# Editing a minibinder against rubrerythrin

The target is an archaeal rubrerythrin, a member of a family of non-heme iron proteins.

Target sequence: MDIEEINFETLFGIAVKSEIESRNVYEYMAEKTKNYLLKDRLKFLANEEKKHEEFLRNYFSKMFPNKELKLPEESPVPLPHIEYDADTPISSILEQSMKAEVAARDYYLSMSKKAEKMGDIELAKGLYYLANMEMGHYHILENELESEKRFEDYDAYWPMMHVGP

The site is mostly helical, running from Ser112 to Ile140 and also taking in Glu48. The binder has 66 residues and faces it with two helices.

Starting binder: MTLKEMKAKLDEEGDKLFDESDRLMKEAYKNGTVEEVNKKFDPGITAYFKASLILRKLIEEEEAAQ

Predicted starting complex, target first:
């Protein structure tokens, strides 16, 4: 993706849409899981995405005070869209979320370089720190994925142990 | 050394700073020390962005004057 050719108005819209979708995905998994440790981590991540959305919206308003932020209608293309339904295992959603966090990190680093080239040092630095936070989110998800796979494997074993002769 | 060459060397130093920060951040996420790593690198990151802005403006002025 070459974000050098995309104007900042569009870049902010894509980023905000992605943050909203990530927050919704984390909230969905938090509602679905019965693992309270995972639930607490997902609620923390959802709140982090809300803070990222607030930063982006506030900066957009400062940079474009007379414009309304426009979000893509369905997907934050070129950032990834996470696909799931009621039958999708939480481990699959976690894997997609991990890929989305890496994509977001790369997006914010590229957006940071674009802001630096335009002379907006405050934005460039803020986007750099957002990128670092996305990698923090990636590592949290990575740890939770390992635990979630163990739970899913254990359930598969245990039901077979109760099958009588 | 031209202003563009000075900017390229500054960008090289910036890349080293960003790479070192990223390397330490991997452990910081595991140890809960992310804020400490950010505080450690913030002066250097800020200095890089400020210096980069100055050099870019000087390059633009030089090109406008021929």
């Amino acid at each position: 993706m070459d974000i050098e050719e995309i104007n900042f108005e569009t870049l902010f819209g894509i980023a905000v849409k992605s943050e909203i979708e990530s927050r919704n995905v984390y909230e969905y998994m938090a509602e679905k899981t019965k693992n309270y440790l995972l639930k607490d981590r997902l609620k923390f991540l959802a709140n982090e995405e809300k803070k990222h959305e607030e930063f982006l919206r506030n900066y957009f308003s400062k940079m474009f005070p007379n414009k309304e932020l426009k979000l893509p209608e369905e997907s934050p293309v070129p950032l990834p869209h996470i696909e799931y339904d009621a039958d999708t295992p939480i481990s699959s959603i976690l894997e997609q979320s991990m890929k989305a966090e890496v994509a977001a990190r790369d997006y914010y680093l590229s957006m940071s370089k674009k802001a630096e080239k335009m002379g907006d040092i405050e934005l460039a630095k803020g986007l750099y720190y957002l990128a670092n936070m996305e990698m923090g989110h990636y590592h949290i998800l990575e740890n939770e994925l390992e635990s979630e796979k163990r739970f899913e494997d254990y359930d598969a074993y245990w039901p077979m142990m109760h099958v009588g002769p | 050394m031209t202003l563009k060459e000075m900017k390229a060397k500054l960008d090289e130093e910036g890349d080293k700073l960003f790479d070192e920060s990223d390397r330490l951040m991997k452990e910081a996420y595991k140890n809960g020390t992310v804020e400490e790593v950010n505080k450690k690198f913030d002066p250097g990151i800020t200095a890089y962005f400020k210096a980069s802005l100055i050099l870019r403006k000087l390059i633009e002025e030089e090109e406008a004057a021929q």

All structures and outcomes here are computed, with nothing measured in the lab. Each trial edits the incumbent, the best design so far.

## Trial 1

Problem: Binder Ile45, in helix 2, packs against target Lys125 and Tyr128. Does Ile45Arg help or hurt predicted binding?

Solution: It hurts badly, and the starting design stays. The variant has no reliable docked position, so its contacts are unknown. A long, positive side chain probably suits this spot beside a lysine poorly.

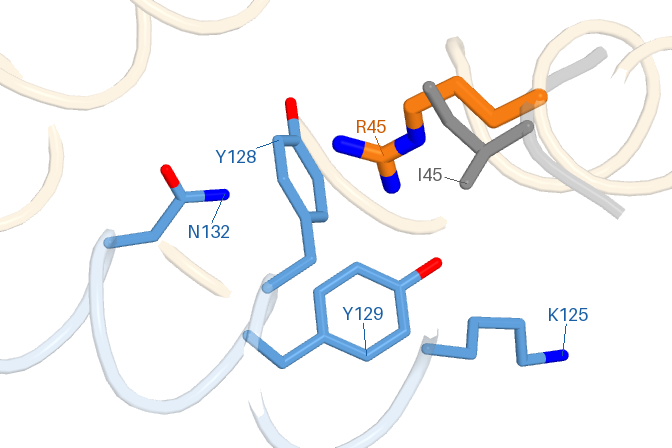
Ile45Arg, overlaid on the earlier pose near target Lys125, Tyr128, Tyr129 and Asn132, with the old side chain gray, the new one orange and target residues blue. Only one of the repeated predictions is pictured each time, with dashes for its possible hydrogen bonds; a bond that most other predictions lack is treated as absent in the text.

## Trial 2

Problem: Binder Phe18, in helix 1, rests on target Tyr128. Is Phe18Tyr predicted to strengthen or weaken binding?

Solution: To weaken it greatly, so Phe18 stays. The complex cannot be placed with confidence. The added hydroxyl may lack room or a hydrogen-bond partner.

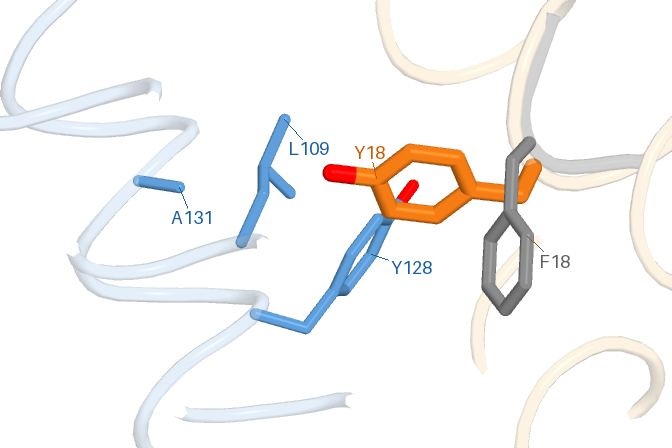
Phe18Tyr, overlaid on the earlier pose near target Leu109, Tyr128 and Ala131.

## Trial 3

Problem: Binder Leu53, in helix 2, touches target Gly119 and Ile121. Any predicted binding penalty from Leu53Val?

Solution: None; it's a bonus, and this variant becomes the incumbent. Valine keeps both contacts and adds target Glu116, while binder Lys50 replaces Phe49 against Ile121. The shorter side chain may let the helix settle closer.

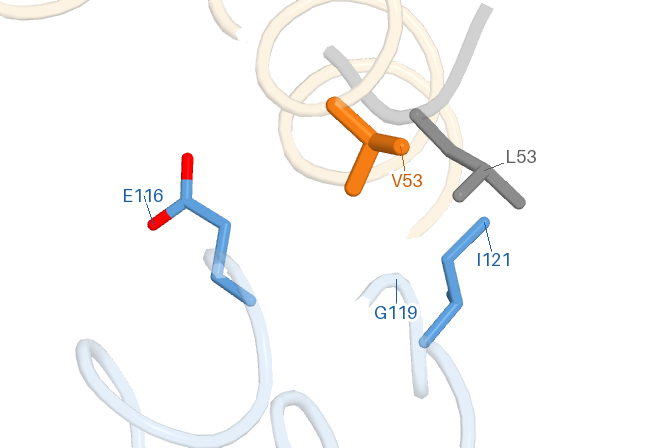
Leu53Val with target Glu116, Gly119 and Ile121.

## Trial 4

Problem: Binder Lys50, in helix 2, now leans on target Ile121. True or false: the Lys50Tyr variant is predicted to bind less tightly than the incumbent.

Solution: True, so Lys50 stays. The binder shifts, Tyr50 hydrogen-bonds to target Asp106, and binder Tyr29 loses a hydrogen bond to target Glu48. The rigid ring may not fit where the flexible lysine lies.

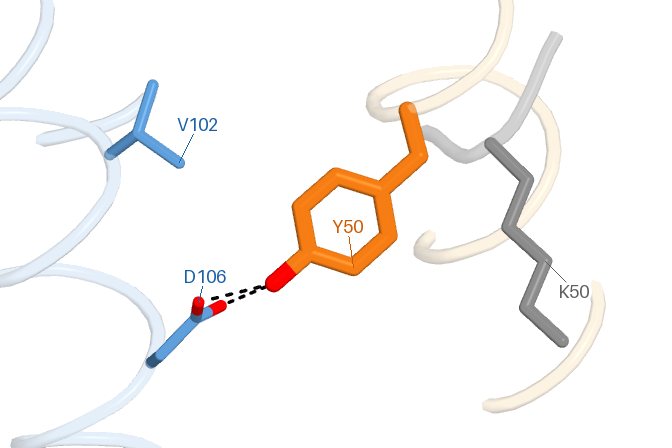
Lys50Tyr near target Val102 and Asp106, with the old binder overlaid on the new pose.

## Trial 5

Problem: Binder Arg56, in helix 2, lies against target Lys117, pairing two positive charges. Does Arg56Gln help or hurt predicted binding?

Solution: Neither, and the incumbent stands. Glutamine makes no lasting target contact. Binder Tyr48 gains a hydrogen bond to target Glu116, but binder Lys7 and Asp11 approach like charges on target Lys113 and Glu116. Gains and losses may cancel.

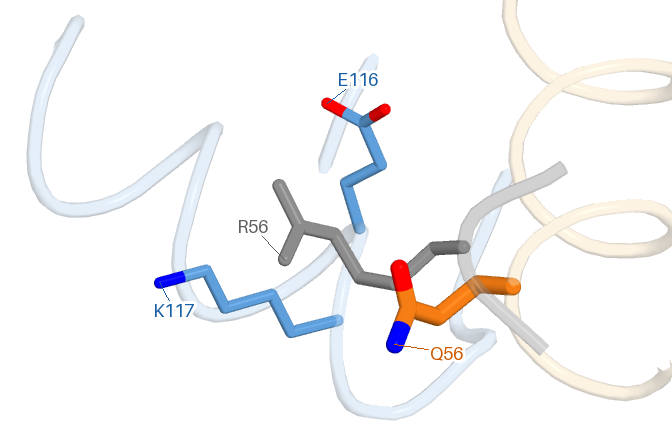
Arg56Gln with target Glu116 and Lys117.

## Trial 6

Problem: Binder Phe41, in helix 2, has no consistent contact with the target. Is Phe41Leu predicted to strengthen or weaken binding?

Solution: Neither; predicted binding stays about the same, and Phe41 remains. Leucine only grazes target Tyr129 and Asn132, probably too lightly to matter.

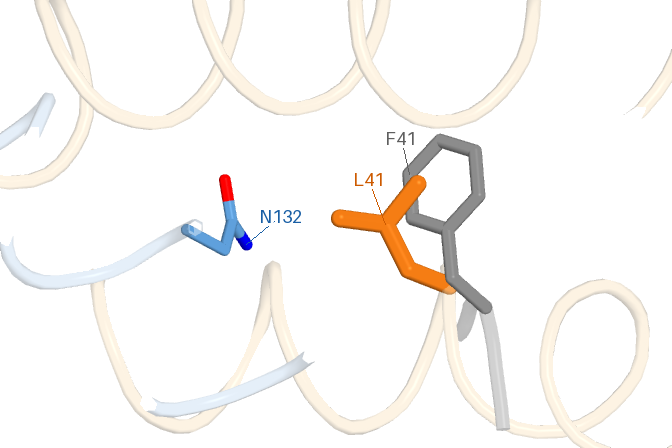
Phe41Leu with target Asn132.

## Trial 7

Problem: Binder Arg56 still sits against the like charge of target Lys117. Any predicted binding penalty from Arg56Tyr?

Solution: None; it's a gain, and the edit is carried forward. Tyrosine packs against target Glu116 and Lys117. As with glutamine, binder Tyr48 bonds to Glu116 and binder Lys7 nears target Lys113. Since glutamine also removes the charge without benefit, the ring's packing likely makes the difference.

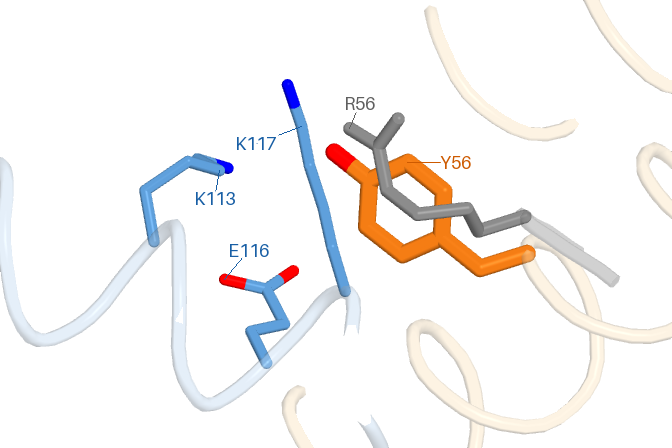
Arg56Tyr with target Lys113, Glu116 and Lys117.

## Trial 8

Problem: Binder Ser21, in helix 1, only brushes target Tyr128 and Asn132. True or false: the Ser21Tyr variant is predicted to bind less tightly than the incumbent.

Solution: False; it is predicted to bind more tightly and becomes the incumbent. The ring packs against target Tyr128, Tyr129 and Asn132, and binder Asp22 gains hydrogen bonds to Tyr128 and Asn132. Filling this space apparently outweighs the packing that binder Tyr29, Asn38 and Ile45 lose with target His137, Tyr129 and Tyr128, respectively.

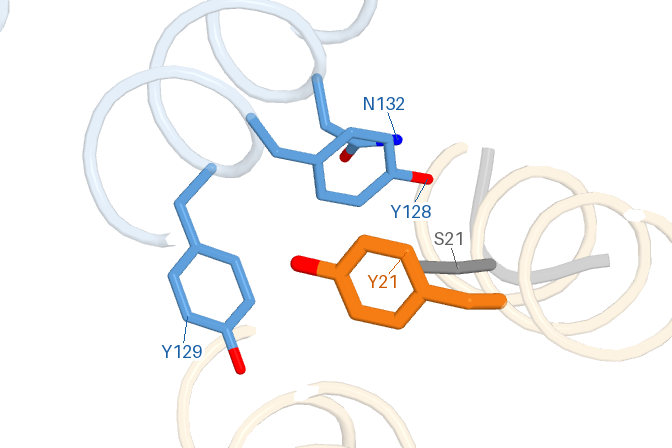
Ser21Tyr with target Tyr128, Tyr129 and Asn132.

## Trial 9

Problem: Binder Ile45 now contacts target Lys125 and Tyr129. Does Ile45Phe help or hurt predicted binding?

Solution: It hurts, so Ile45 stays. Phenylalanine keeps both contacts and adds target Tyr128, while binder Asn38 regains Tyr129. These contacts don't explain the loss, though the arginine and phenylalanine results together suggest limited room.

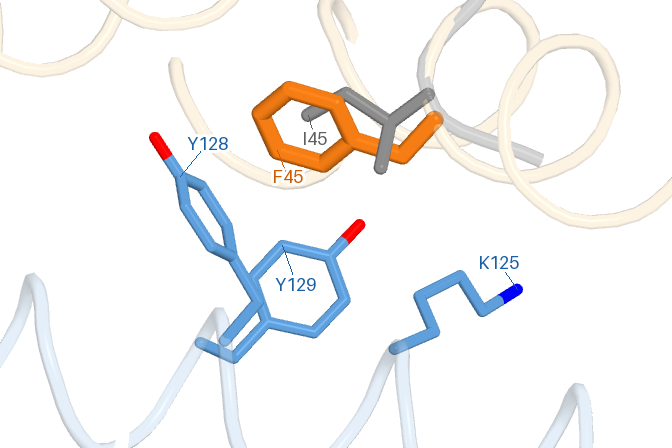
Ile45Phe with target Lys125, Tyr128 and Tyr129.

## Trial 10

Problem: Binder Tyr56 lies across target Glu116 and Lys117. Is Tyr56Asp predicted to strengthen or weaken binding?

Solution: To weaken it sharply, and Tyr56 is kept. Aspartate gives up the packing and puts a negative charge beside Glu116, which also loses its salt bridge to binder Lys7. Repulsion probably compounds the missing ring.

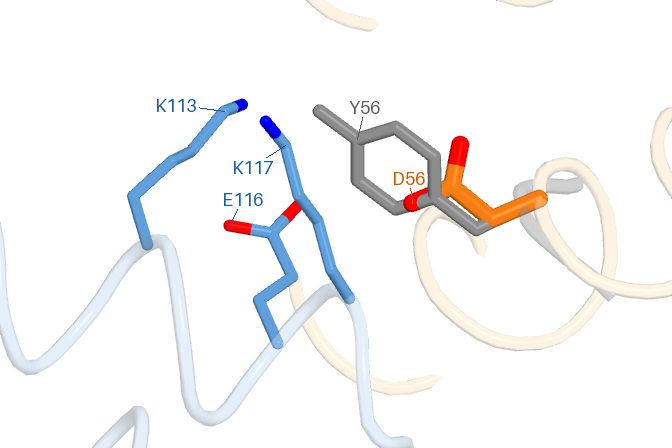
Tyr56Asp with target Lys113, Glu116 and Lys117.

## Trial 11

Problem: Binder Lys26, in helix 1, touches target His139. Any predicted binding penalty from Lys26Glu?

Solution: None, and no bonus either, so Lys26 remains. Glutamate touches His139 too, suggesting that this contact depends little on charge.

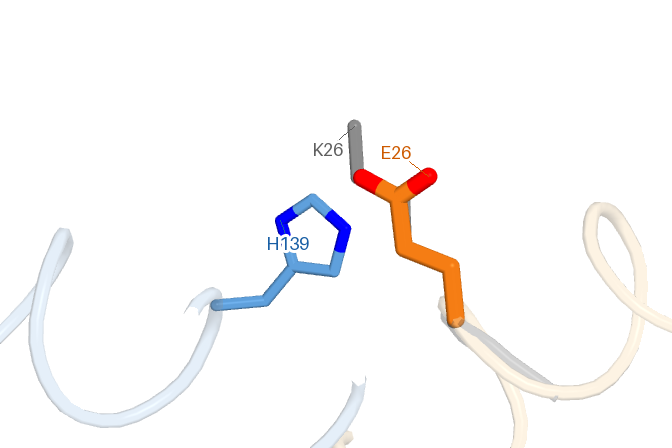
Lys26Glu with target His139.

## Trial 12

Problem: Binder Tyr56 packs against target Glu116 and Lys117. True or false: the Tyr56His variant is predicted to bind less tightly than the incumbent.

Solution: True, and the incumbent holds. Histidine touches both residues and hydrogen-bonds to Glu116, but binder Tyr48 loses its own bond there. Binder Ile45 regains target Tyr128, and binder Lys7 leaves target Lys113. The smaller, more polar ring may cover the patch less well.

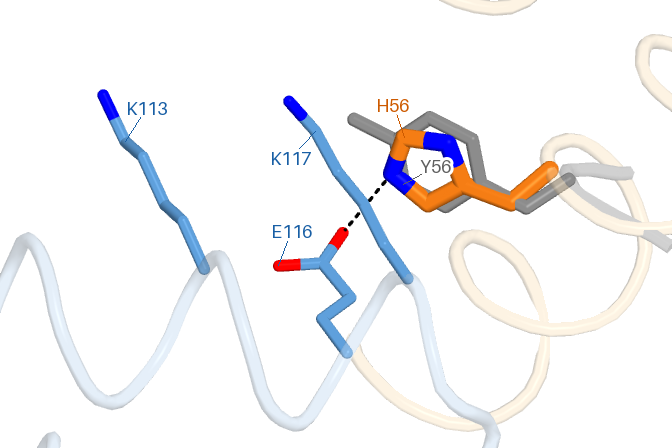
Tyr56His with target Lys113, Glu116 and Lys117.

## Trial 13

Problem: Binder Phe18 still rests on target Tyr128. Does Phe18Leu help or hurt predicted binding?

Solution: It hurts, so Phe18 stays. Leucine still reaches Tyr128, but binder Tyr48 loses its hydrogen bond to target Glu116. Taken with the tyrosine result, this suggests a preference for an aromatic ring without a polar tip.

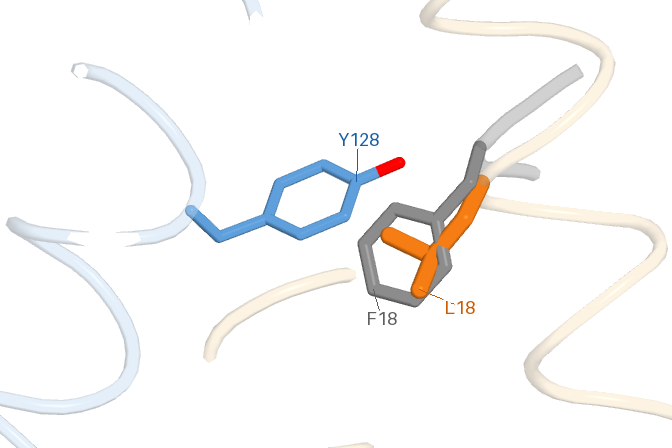
Phe18Leu with target Tyr128.

## Trial 14

Problem: Binder Lys26 lies against target His139. Is Lys26Arg predicted to strengthen or weaken binding?

Solution: Neither, and the incumbent is unchanged. Arginine keeps the contact, as glutamate does, so the position seems to tolerate long side chains of either charge.

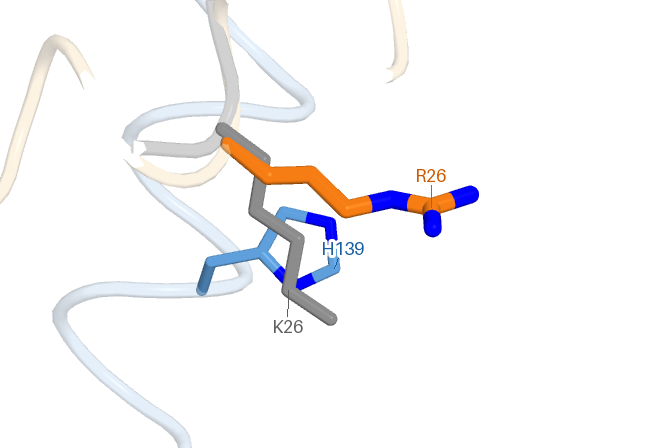
Lys26Arg with target His139.

## Trial 15

Problem: Binder Asp42, in helix 2, forms a salt bridge with target Lys125 and a hydrogen bond with target Tyr129. Any predicted binding penalty from Asp42Phe?

Solution: Yes, a heavy one, and Asp42 stays. Phenylalanine packs against Tyr129 but can make neither polar bond, and binder Met25 loses contact with target Asn132. Nonpolar packing seems a poor substitute for the carboxylate.

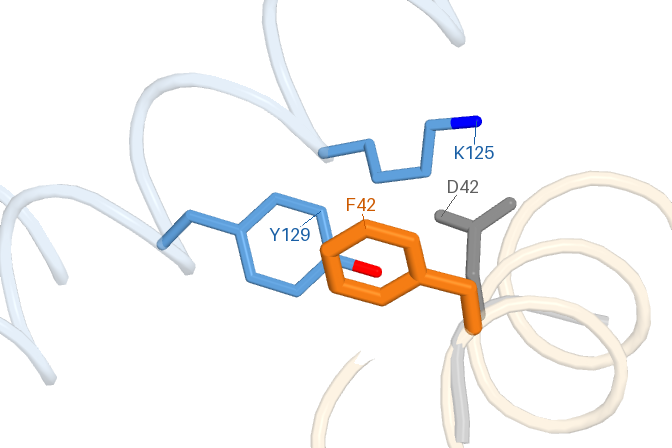
Asp42Phe with target Lys125 and Tyr129.

## Trial 16

Problem: Binder Ser52, in helix 2, touches and hydrogen-bonds to target Glu116. True or false: the Ser52Asn variant is predicted to bind less tightly than the incumbent.

Solution: True, by a wide margin, so Ser52 stays. Asparagine keeps the hydrogen bond but not the packing. Binder Lys7 moves away from target Lys113, and both Lys7 and binder Tyr48 lose their bonds to Glu116. The larger side chain probably crowds this network.

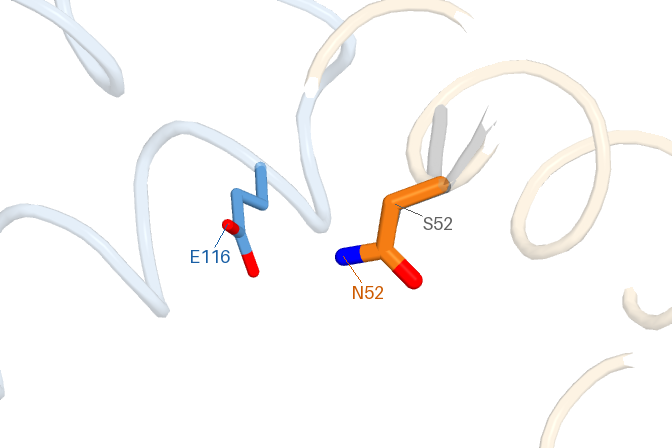
Ser52Asn with target Glu116.

## What this target wants from a binder

The best design carries Ser21Tyr + Leu53Val + Arg56Tyr. It is predicted to bind far better than the start, with a confidently modelled interface.

Final binder: MTLKEMKAKLDEEGDKLFDEYDRLMKEAYKNGTVEEVNKKFDPGITAYFKASVILYKLIEEEEAAQ

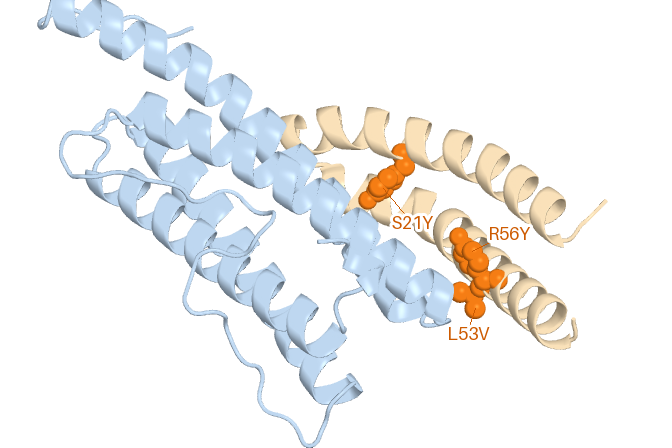
The final complex, with the target pale blue, the binder pale orange and side chains that differ from the start as orange spheres.

Around target Tyr128, Tyr129 and Asn132, the predictions favor aromatic packing from binder Phe18 and Tyr21. At target Lys125 and Tyr129, they favor the compact, nonpolar Ile45 and the carboxylate of Asp42.

Around target Glu116, they favor a small hydrogen-bond donor at binder position 52, which leaves Lys7 and Tyr48 bonded to the same glutamate. Nearby, they prefer a short nonpolar side chain at 53, a broad neutral ring at 56, and lysine over tyrosine at 50. Binder positions 26 and 41 tolerate the edits tried, while other contacts, including those of Tyr29 and Phe49, are untested.

The predictions argue against extra bulk at binder positions 45 and 52, a hydroxyl or loss of the ring at 18, a nonpolar ring at 42, and histidine or especially a negative charge at 56.